Student: The site on this IS5 family transposase from Enterobacteriaceae mixes greasy strand side chains with backbone groups and charged residues. How can a binder cover the greasy parts without depriving the polar ones of partners?

The target is: TRGEIAHLVIDSTGLKVFGEGEWKVRKHGKERRRIWRKLHLAVDSNTHEVVCADLSLNNVTDSEAFPGLIRQTHRKIRAAAADGAYDTRLCHDELSRKKISALIPPRKGAGYWPGEYADRNRAVANQRLSGSNARWK

The starting minibinder, 79 residues long, is: ETYEEVARRFFRNLRDAIQEFREDLKKNSSGDPAEVFKKGLARFKEELERAFEEFEEDQEETGDGDESFEEMLRRFLNQ

Predicted structure:
């Protein structure tokens, strides 16, 4: 729908492509080199709509691409889920600023962050006690 | 065959890939959302890569084309 998004899921995947210019030299053969790009997607898990999408160089991290990806939509988002690659201050700050509930498991071996990261730090504490983020915290 | 016809076929293939991706997500919607998404995304990337290879072959046949695959894909994704 075009209304509020209750649950957004974010991830990325490598995509093998030729870089710009390599298309124009394809007939020479030796200059046809596949390179990697990263495809970033955000999908409404209830409607299965692709809400946001971006293509980046392979060396752009998931968290570096995240704020720009989320900003592609002005729709209200209640919660956003992603894997631990997005467990960064950058991603949590963006979600907090937009009042989006972050459903991101802490990275393996994660430490606490000083400042206003109480919910994330609670998740770290719970992970240490239970050994998993599978619970609702 | 003209470059414009090749480009239209490429975009049609992308639309088909998106539809299949959404169908994968619907089919498995009772599972863990993160795992369903990850598996669907893996299939989606394969379909994109196949569409890319087809486009690449078709574009070479025309001997023409000003827009790179990346530019076309980015334009499609931002619709």

Tutor: We can judge each swap against the parent sequence, meaning the best design so far. Every structure and binding effect here is a computational prediction, not a measurement.

Student: In the first round, is the binder swap I18E likely to hurt the interaction?

Tutor: No, it is predicted to help. On helix 1, both isoleucine and glutamate only graze the target's V50, so the contacts don't explain the gain. Perhaps a charged side chain better suits the watery edge of the interface. I18E joins the parent sequence.

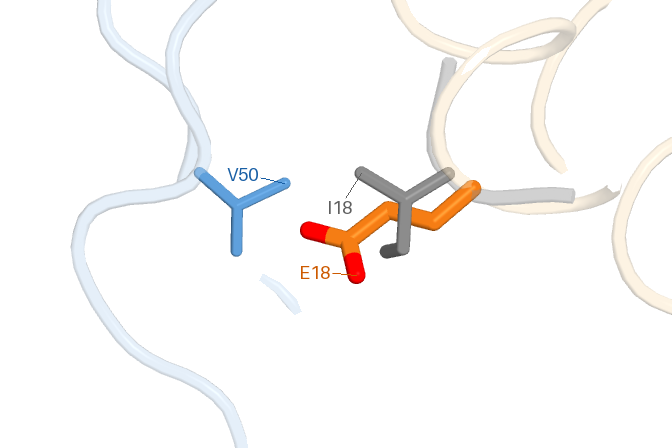
I18E beside target V50, with the old side chain gray, the new one orange and target residues blue. Only one of the repeated predictions is pictured each time, with dashes for its possible hydrogen bonds; the text goes by what most predictions agree on, which may be fewer bonds.

Student: With L73M, does the binder become less sticky?

Tutor: No, it is modelled as about equally sticky. Leucine on helix 3 rests against target L55, which methionine only brushes. The binder also shifts, trading contacts elsewhere: its F21, for instance, leaves target L41 for H48. These changes may offset each other, and leucine stays.

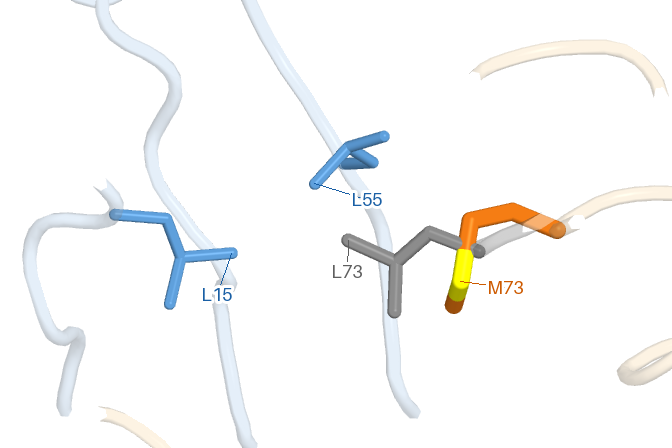
L73M with target L15 and L55.

Student: If K26Q goes in, is the complex more or less stable?

Tutor: About equally stable, by prediction. Lysine on helix 1 lies against target H48, while glutamine has no lasting partner. The binder moves, bringing its F21 to H48 but breaking the salt bridge from its K38 to target D11. The swap is not kept.

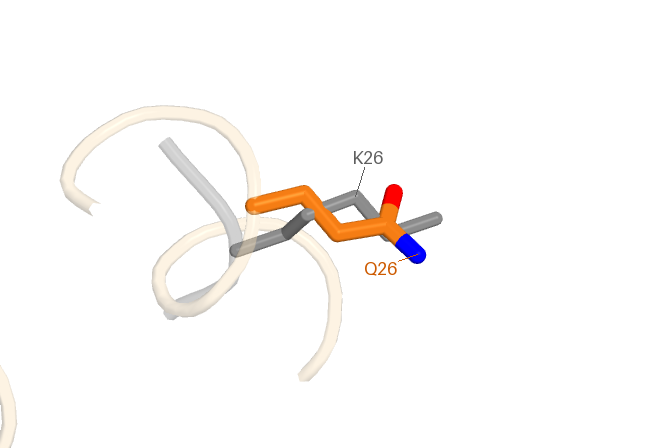
K26Q, with the old binder laid onto the new pose.

Student: What is the expected effect of F44W?

Tutor: It is expected to diminish binding. Phenylalanine on helix 2 touches target L39 and L41, whereas tryptophan keeps only L41. The larger ring probably fits less neatly over these strand leucines, so F44 stays.

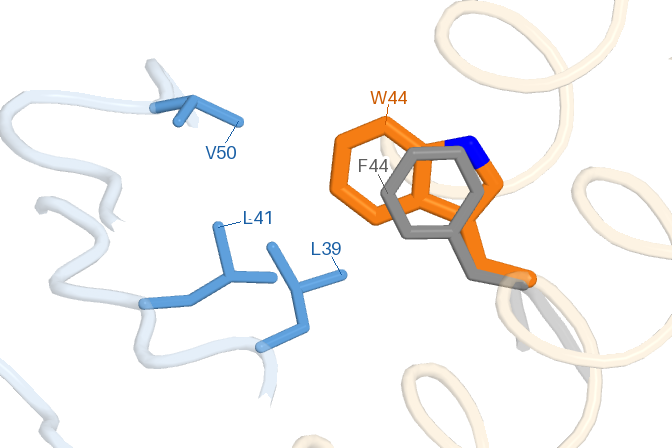
F44W with target L39, L41 and V50.

Student: Would you expect K26Y to destabilise the complex?

Tutor: No, computed stability stays about the same. Tyrosine leans on target H48 just as lysine does. An aromatic ring apparently adds little here, and the parent sequence is unchanged.

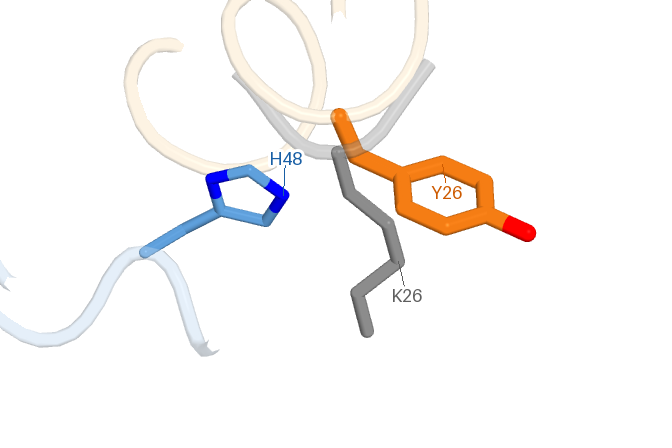
K26Y beside target H48.

Student: Is binding impaired by K38R?

Tutor: No, predicted binding is preserved. Lysine on helix 2 forms salt bridges with target D11 and D83, while arginine merely skims D11. The contacts don't explain why this costs so little, though exposed salt bridges often contribute modestly because water competes for the charges. Lysine is retained.

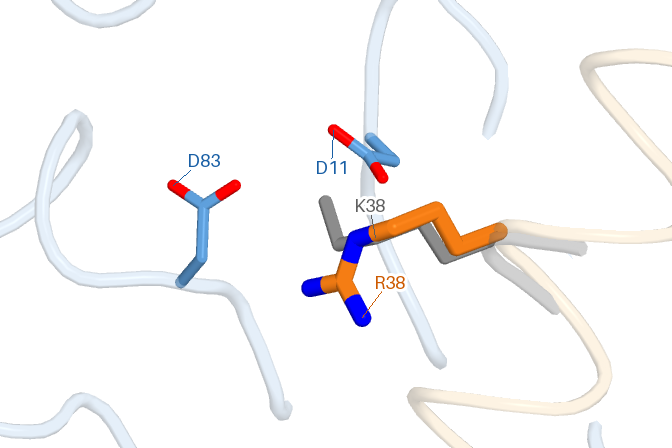
K38R with target D11 and D83.

Student: Is K45H likely to hurt the interaction?

Tutor: Yes, it is predicted to hurt it badly. Lysine on helix 2 lies along target T13 and hydrogen-bonds to the G14 backbone. Histidine keeps both contacts and adds target L15, so the contacts don't account for the large loss. Lysine's charge or flexible reach may matter beside this strand, and it stays.

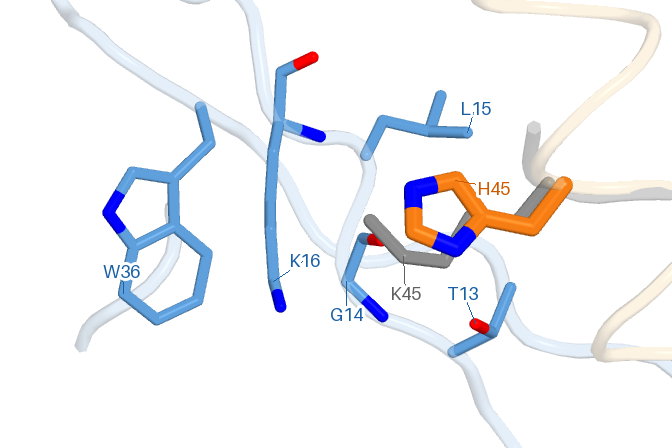
K45H with target T13, G14, L15 and K16.

Student: Does L25Y make the binder less sticky?

Tutor: Yes, less sticky in the prediction. Leucine on helix 1 meets target H48, and tyrosine reaches T47 as well. The binder shifts, its F21 trading target L41 for H48 and its F37 losing target D11. Similar movement is harmless with L73M, so tyrosine's bulk or polar tip may be the real cost. The swap is dropped.

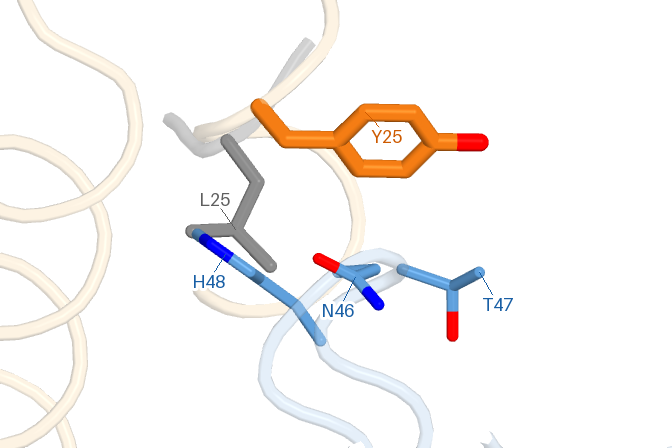
L25Y near target N46, T47 and H48, with the old binder laid onto the new pose.

Student: With L48I, would the complex be more or less stable?

Tutor: About equally stable, as modelled. Leucine on helix 2 touches target L15; isoleucine touches L39 instead, and the binder settles a little differently. One greasy contact seems to substitute for another. The parent sequence keeps leucine.

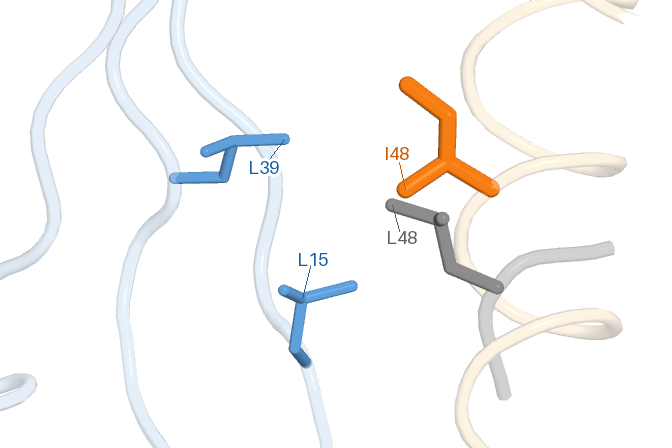
L48I with target L15 and L39.

Student: What should F69W do to binding in this round?

Tutor: It is expected to enhance it. Phenylalanine on helix 3 sits against target V17. Tryptophan keeps that contact and hydrogen-bonds to the backbone of target F18, while binder F52 gains target L15. Tryptophan has a ring NH that phenylalanine lacks, which plausibly lets it cover a greasy patch and satisfy a polar group together. F69W is carried forward with I18E.

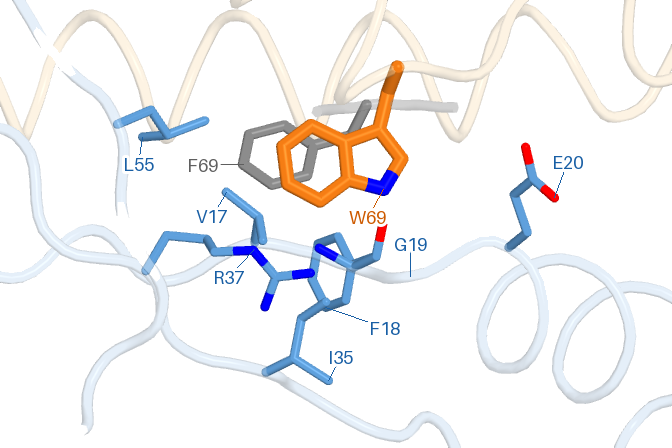
F69W with target V17, F18, R37 and their neighbours.

Student: Would R74K destabilise the complex?

Tutor: No, predicted stability is much the same. Arginine on helix 3 touches target L55 and hydrogen-bonds to its backbone; lysine keeps only the packing. Binder W69 also loses its bond to target F18 and gains contact with R37, suggesting that the bond isn't tryptophan's whole advantage. Arginine stays.

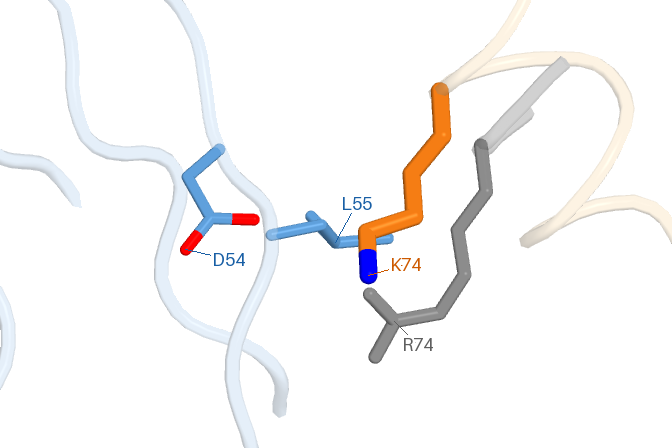
R74K with target D54 and L55.

Student: Does L41Y impair binding?

Tutor: Yes, computed binding is impaired. The binder's L41, on helix 2, nestles against the target's D11, S12, T13 and its own L41. Tyrosine keeps all of these and adds packing and a backbone hydrogen bond with target L39. Those gains don't explain a loss; perhaps the ring crowds a spot sized for leucine. The swap is set aside.

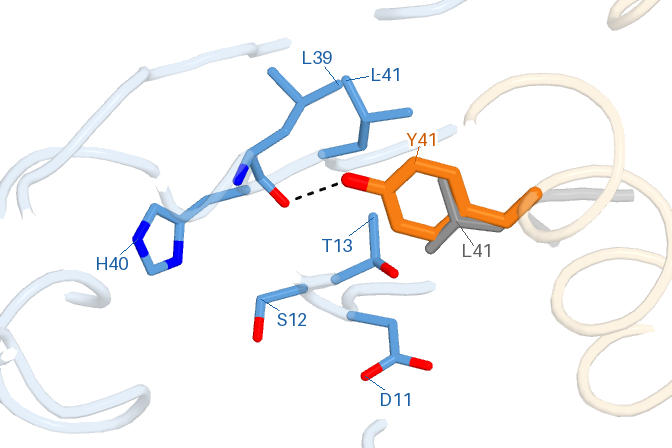
Binder L41Y with target D11, S12, T13, L39 and L41.

Student: Is K26D likely to weaken the interaction?

Tutor: No, it is predicted to stay about the same. Aspartate gives up lysine's contact with target H48, but binder R22 now rests there, and binder K45 gains a hydrogen bond to the target's S12 backbone. Even reversed charge seems tolerated at this helix 1 position. The parent sequence stands.

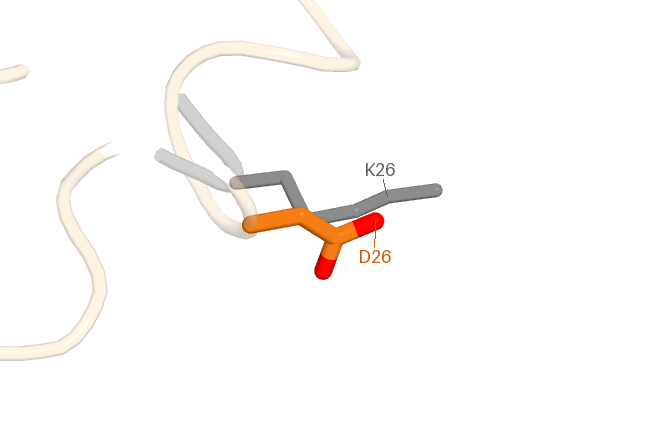
K26D, with the old binder superimposed on the new pose.

Student: With F37R, is the binder less sticky?

Tutor: Yes, it is modelled as less sticky. Phenylalanine on helix 2 spreads across target V9, I10, D11, L41 and V43. Arginine holds only V9, with no salt bridge to D11, and binder K45 loses target T13. This mostly greasy surface probably prefers a flat nonpolar ring to a charge, so F37 stays.

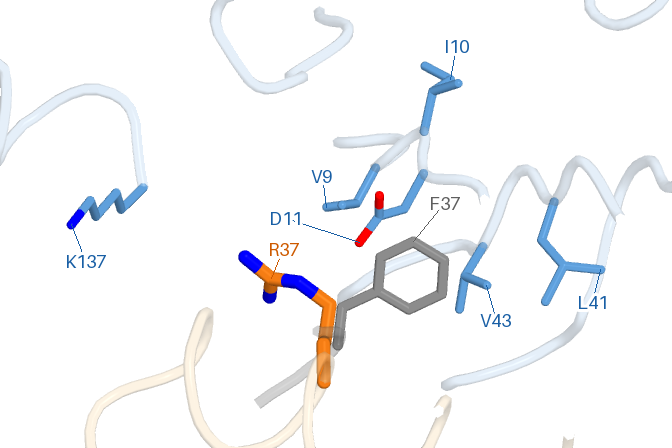
F37R with target V9, I10, D11, L41 and V43.

Student: If A34L goes in, is the complex more or less stable?

Tutor: More stable, by prediction. Alanine on helix 2 makes no consistent contact, whereas leucine reaches A82 in a target loop. Binder P33 also gains target H7, although binder F52 loses L15. The longer side chain likely fills unused space and extends the nonpolar interface. A34L joins I18E+F69W in the parent sequence.

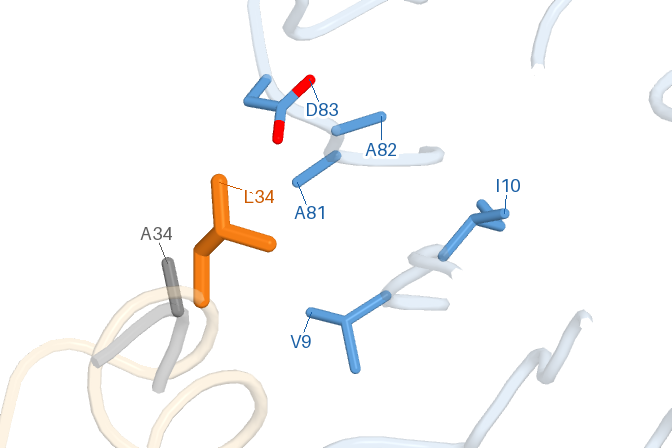
A34L with target V9, I10, A81, A82 and D83.

Student: What is the expected effect of L41K?

Tutor: It is expected to diminish binding. Lysine exchanges leucine's broad packing on the target strands for a salt bridge with D11 and a hydrogen bond to the S12 backbone. Despite some gains elsewhere, binder F44 and L77 both lose target L39. Taken with the tyrosine result, this suggests that a snug nonpolar fit outweighs added polar bonds here. Leucine remains.

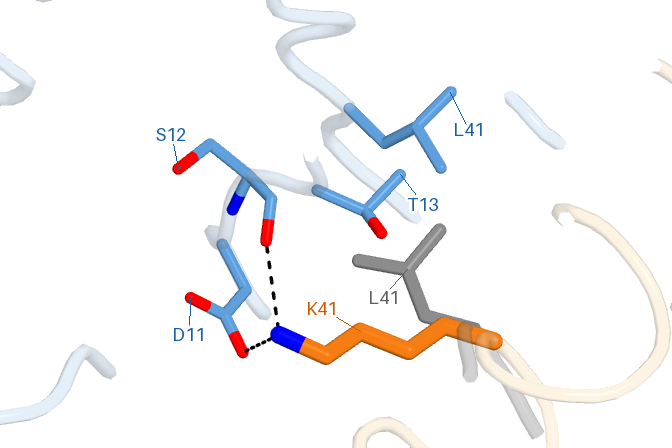
Binder L41K with target D11, S12, T13 and L41.

Student: Would you expect K26R to destabilise the complex?

Tutor: No, modelled stability hardly changes. Arginine rests against target H48 as lysine does. With glutamine, tyrosine and aspartate also neutral, that contact appears dispensable. The swap is not adopted.

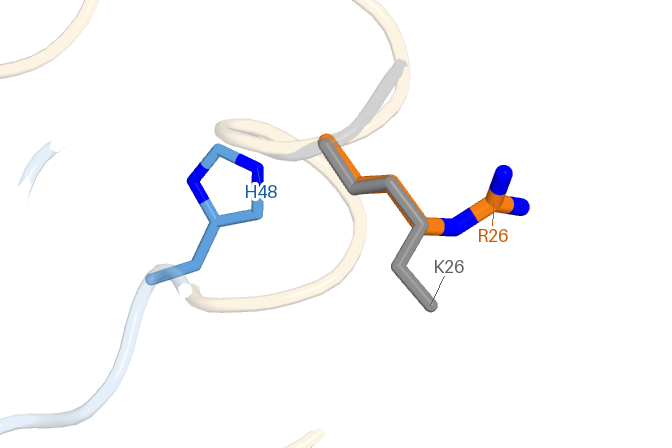
K26R beside target H48.

Student: Is binding impaired by L73W?

Tutor: Yes, predicted binding is impaired. Tryptophan keeps leucine's contact with target L55 and adds L39, and binder W69 gains target R37 and L55. But binder R74 loses its packing against L55, and binder L77 loses L39. Since slimmer methionine is tolerated, the big ring may displace its helix 3 neighbours. Leucine stays.

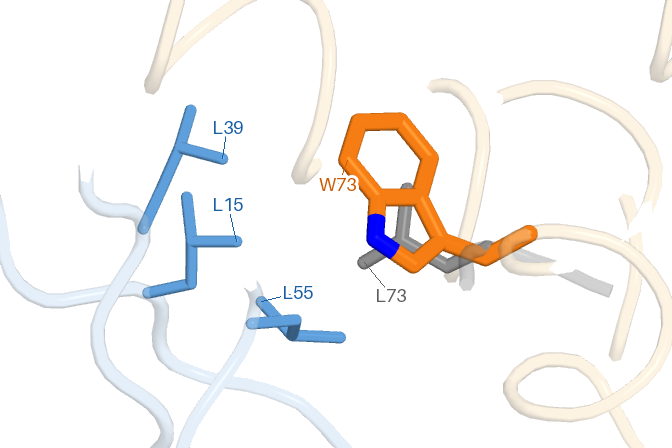
L73W with target L15, L39 and L55.

Student: Which design comes out best overall?

Tutor: I18E+A34L+F69W, which is predicted to bind far better than the start, with a confidently modelled interface.

Its sequence is: ETYEEVARRFFRNLRDAEQEFREDLKKNSSGDPLEVFKKGLARFKEELERAFEEFEEDQEETGDGDESWEEMLRRFLNQ

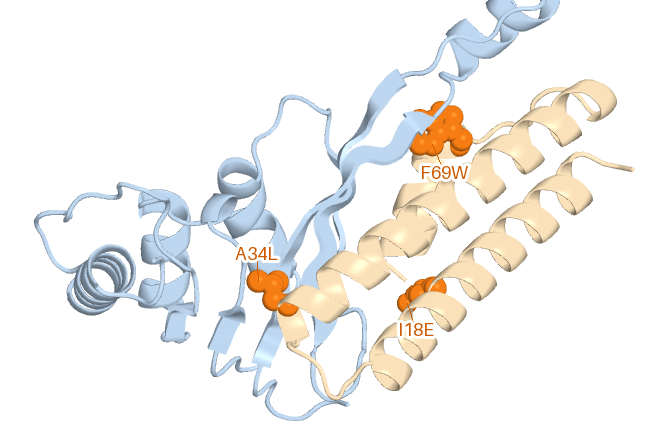
The final complex, with the target pale blue, the binder pale orange and the side chains of I18E+A34L+F69W as orange spheres.

Student: So what does this target want from a binder?

Tutor: The predictions favor well-fitted nonpolar side chains along its strands. On binder helix 2, that means phenylalanine at 37 and 44, leucine at 41, and leucine at 34 to reach target A82. They strongly favor lysine over histidine at 45, beside the target's G14 backbone. On helix 3 they favor tryptophan at 69, by target V17 and F18, and a slim greasy residue at 73. On helix 1 they favor glutamate over isoleucine at 18, and leucine at 25.

Binder position 26 accepts varied chemistry, and 38, 48 and 74 tolerate the conservative swaps tried. The predictions argue against positive charge at 37 or 41 and against bulkier rings at 25, 41, 44 or 73, even when these bring new contacts.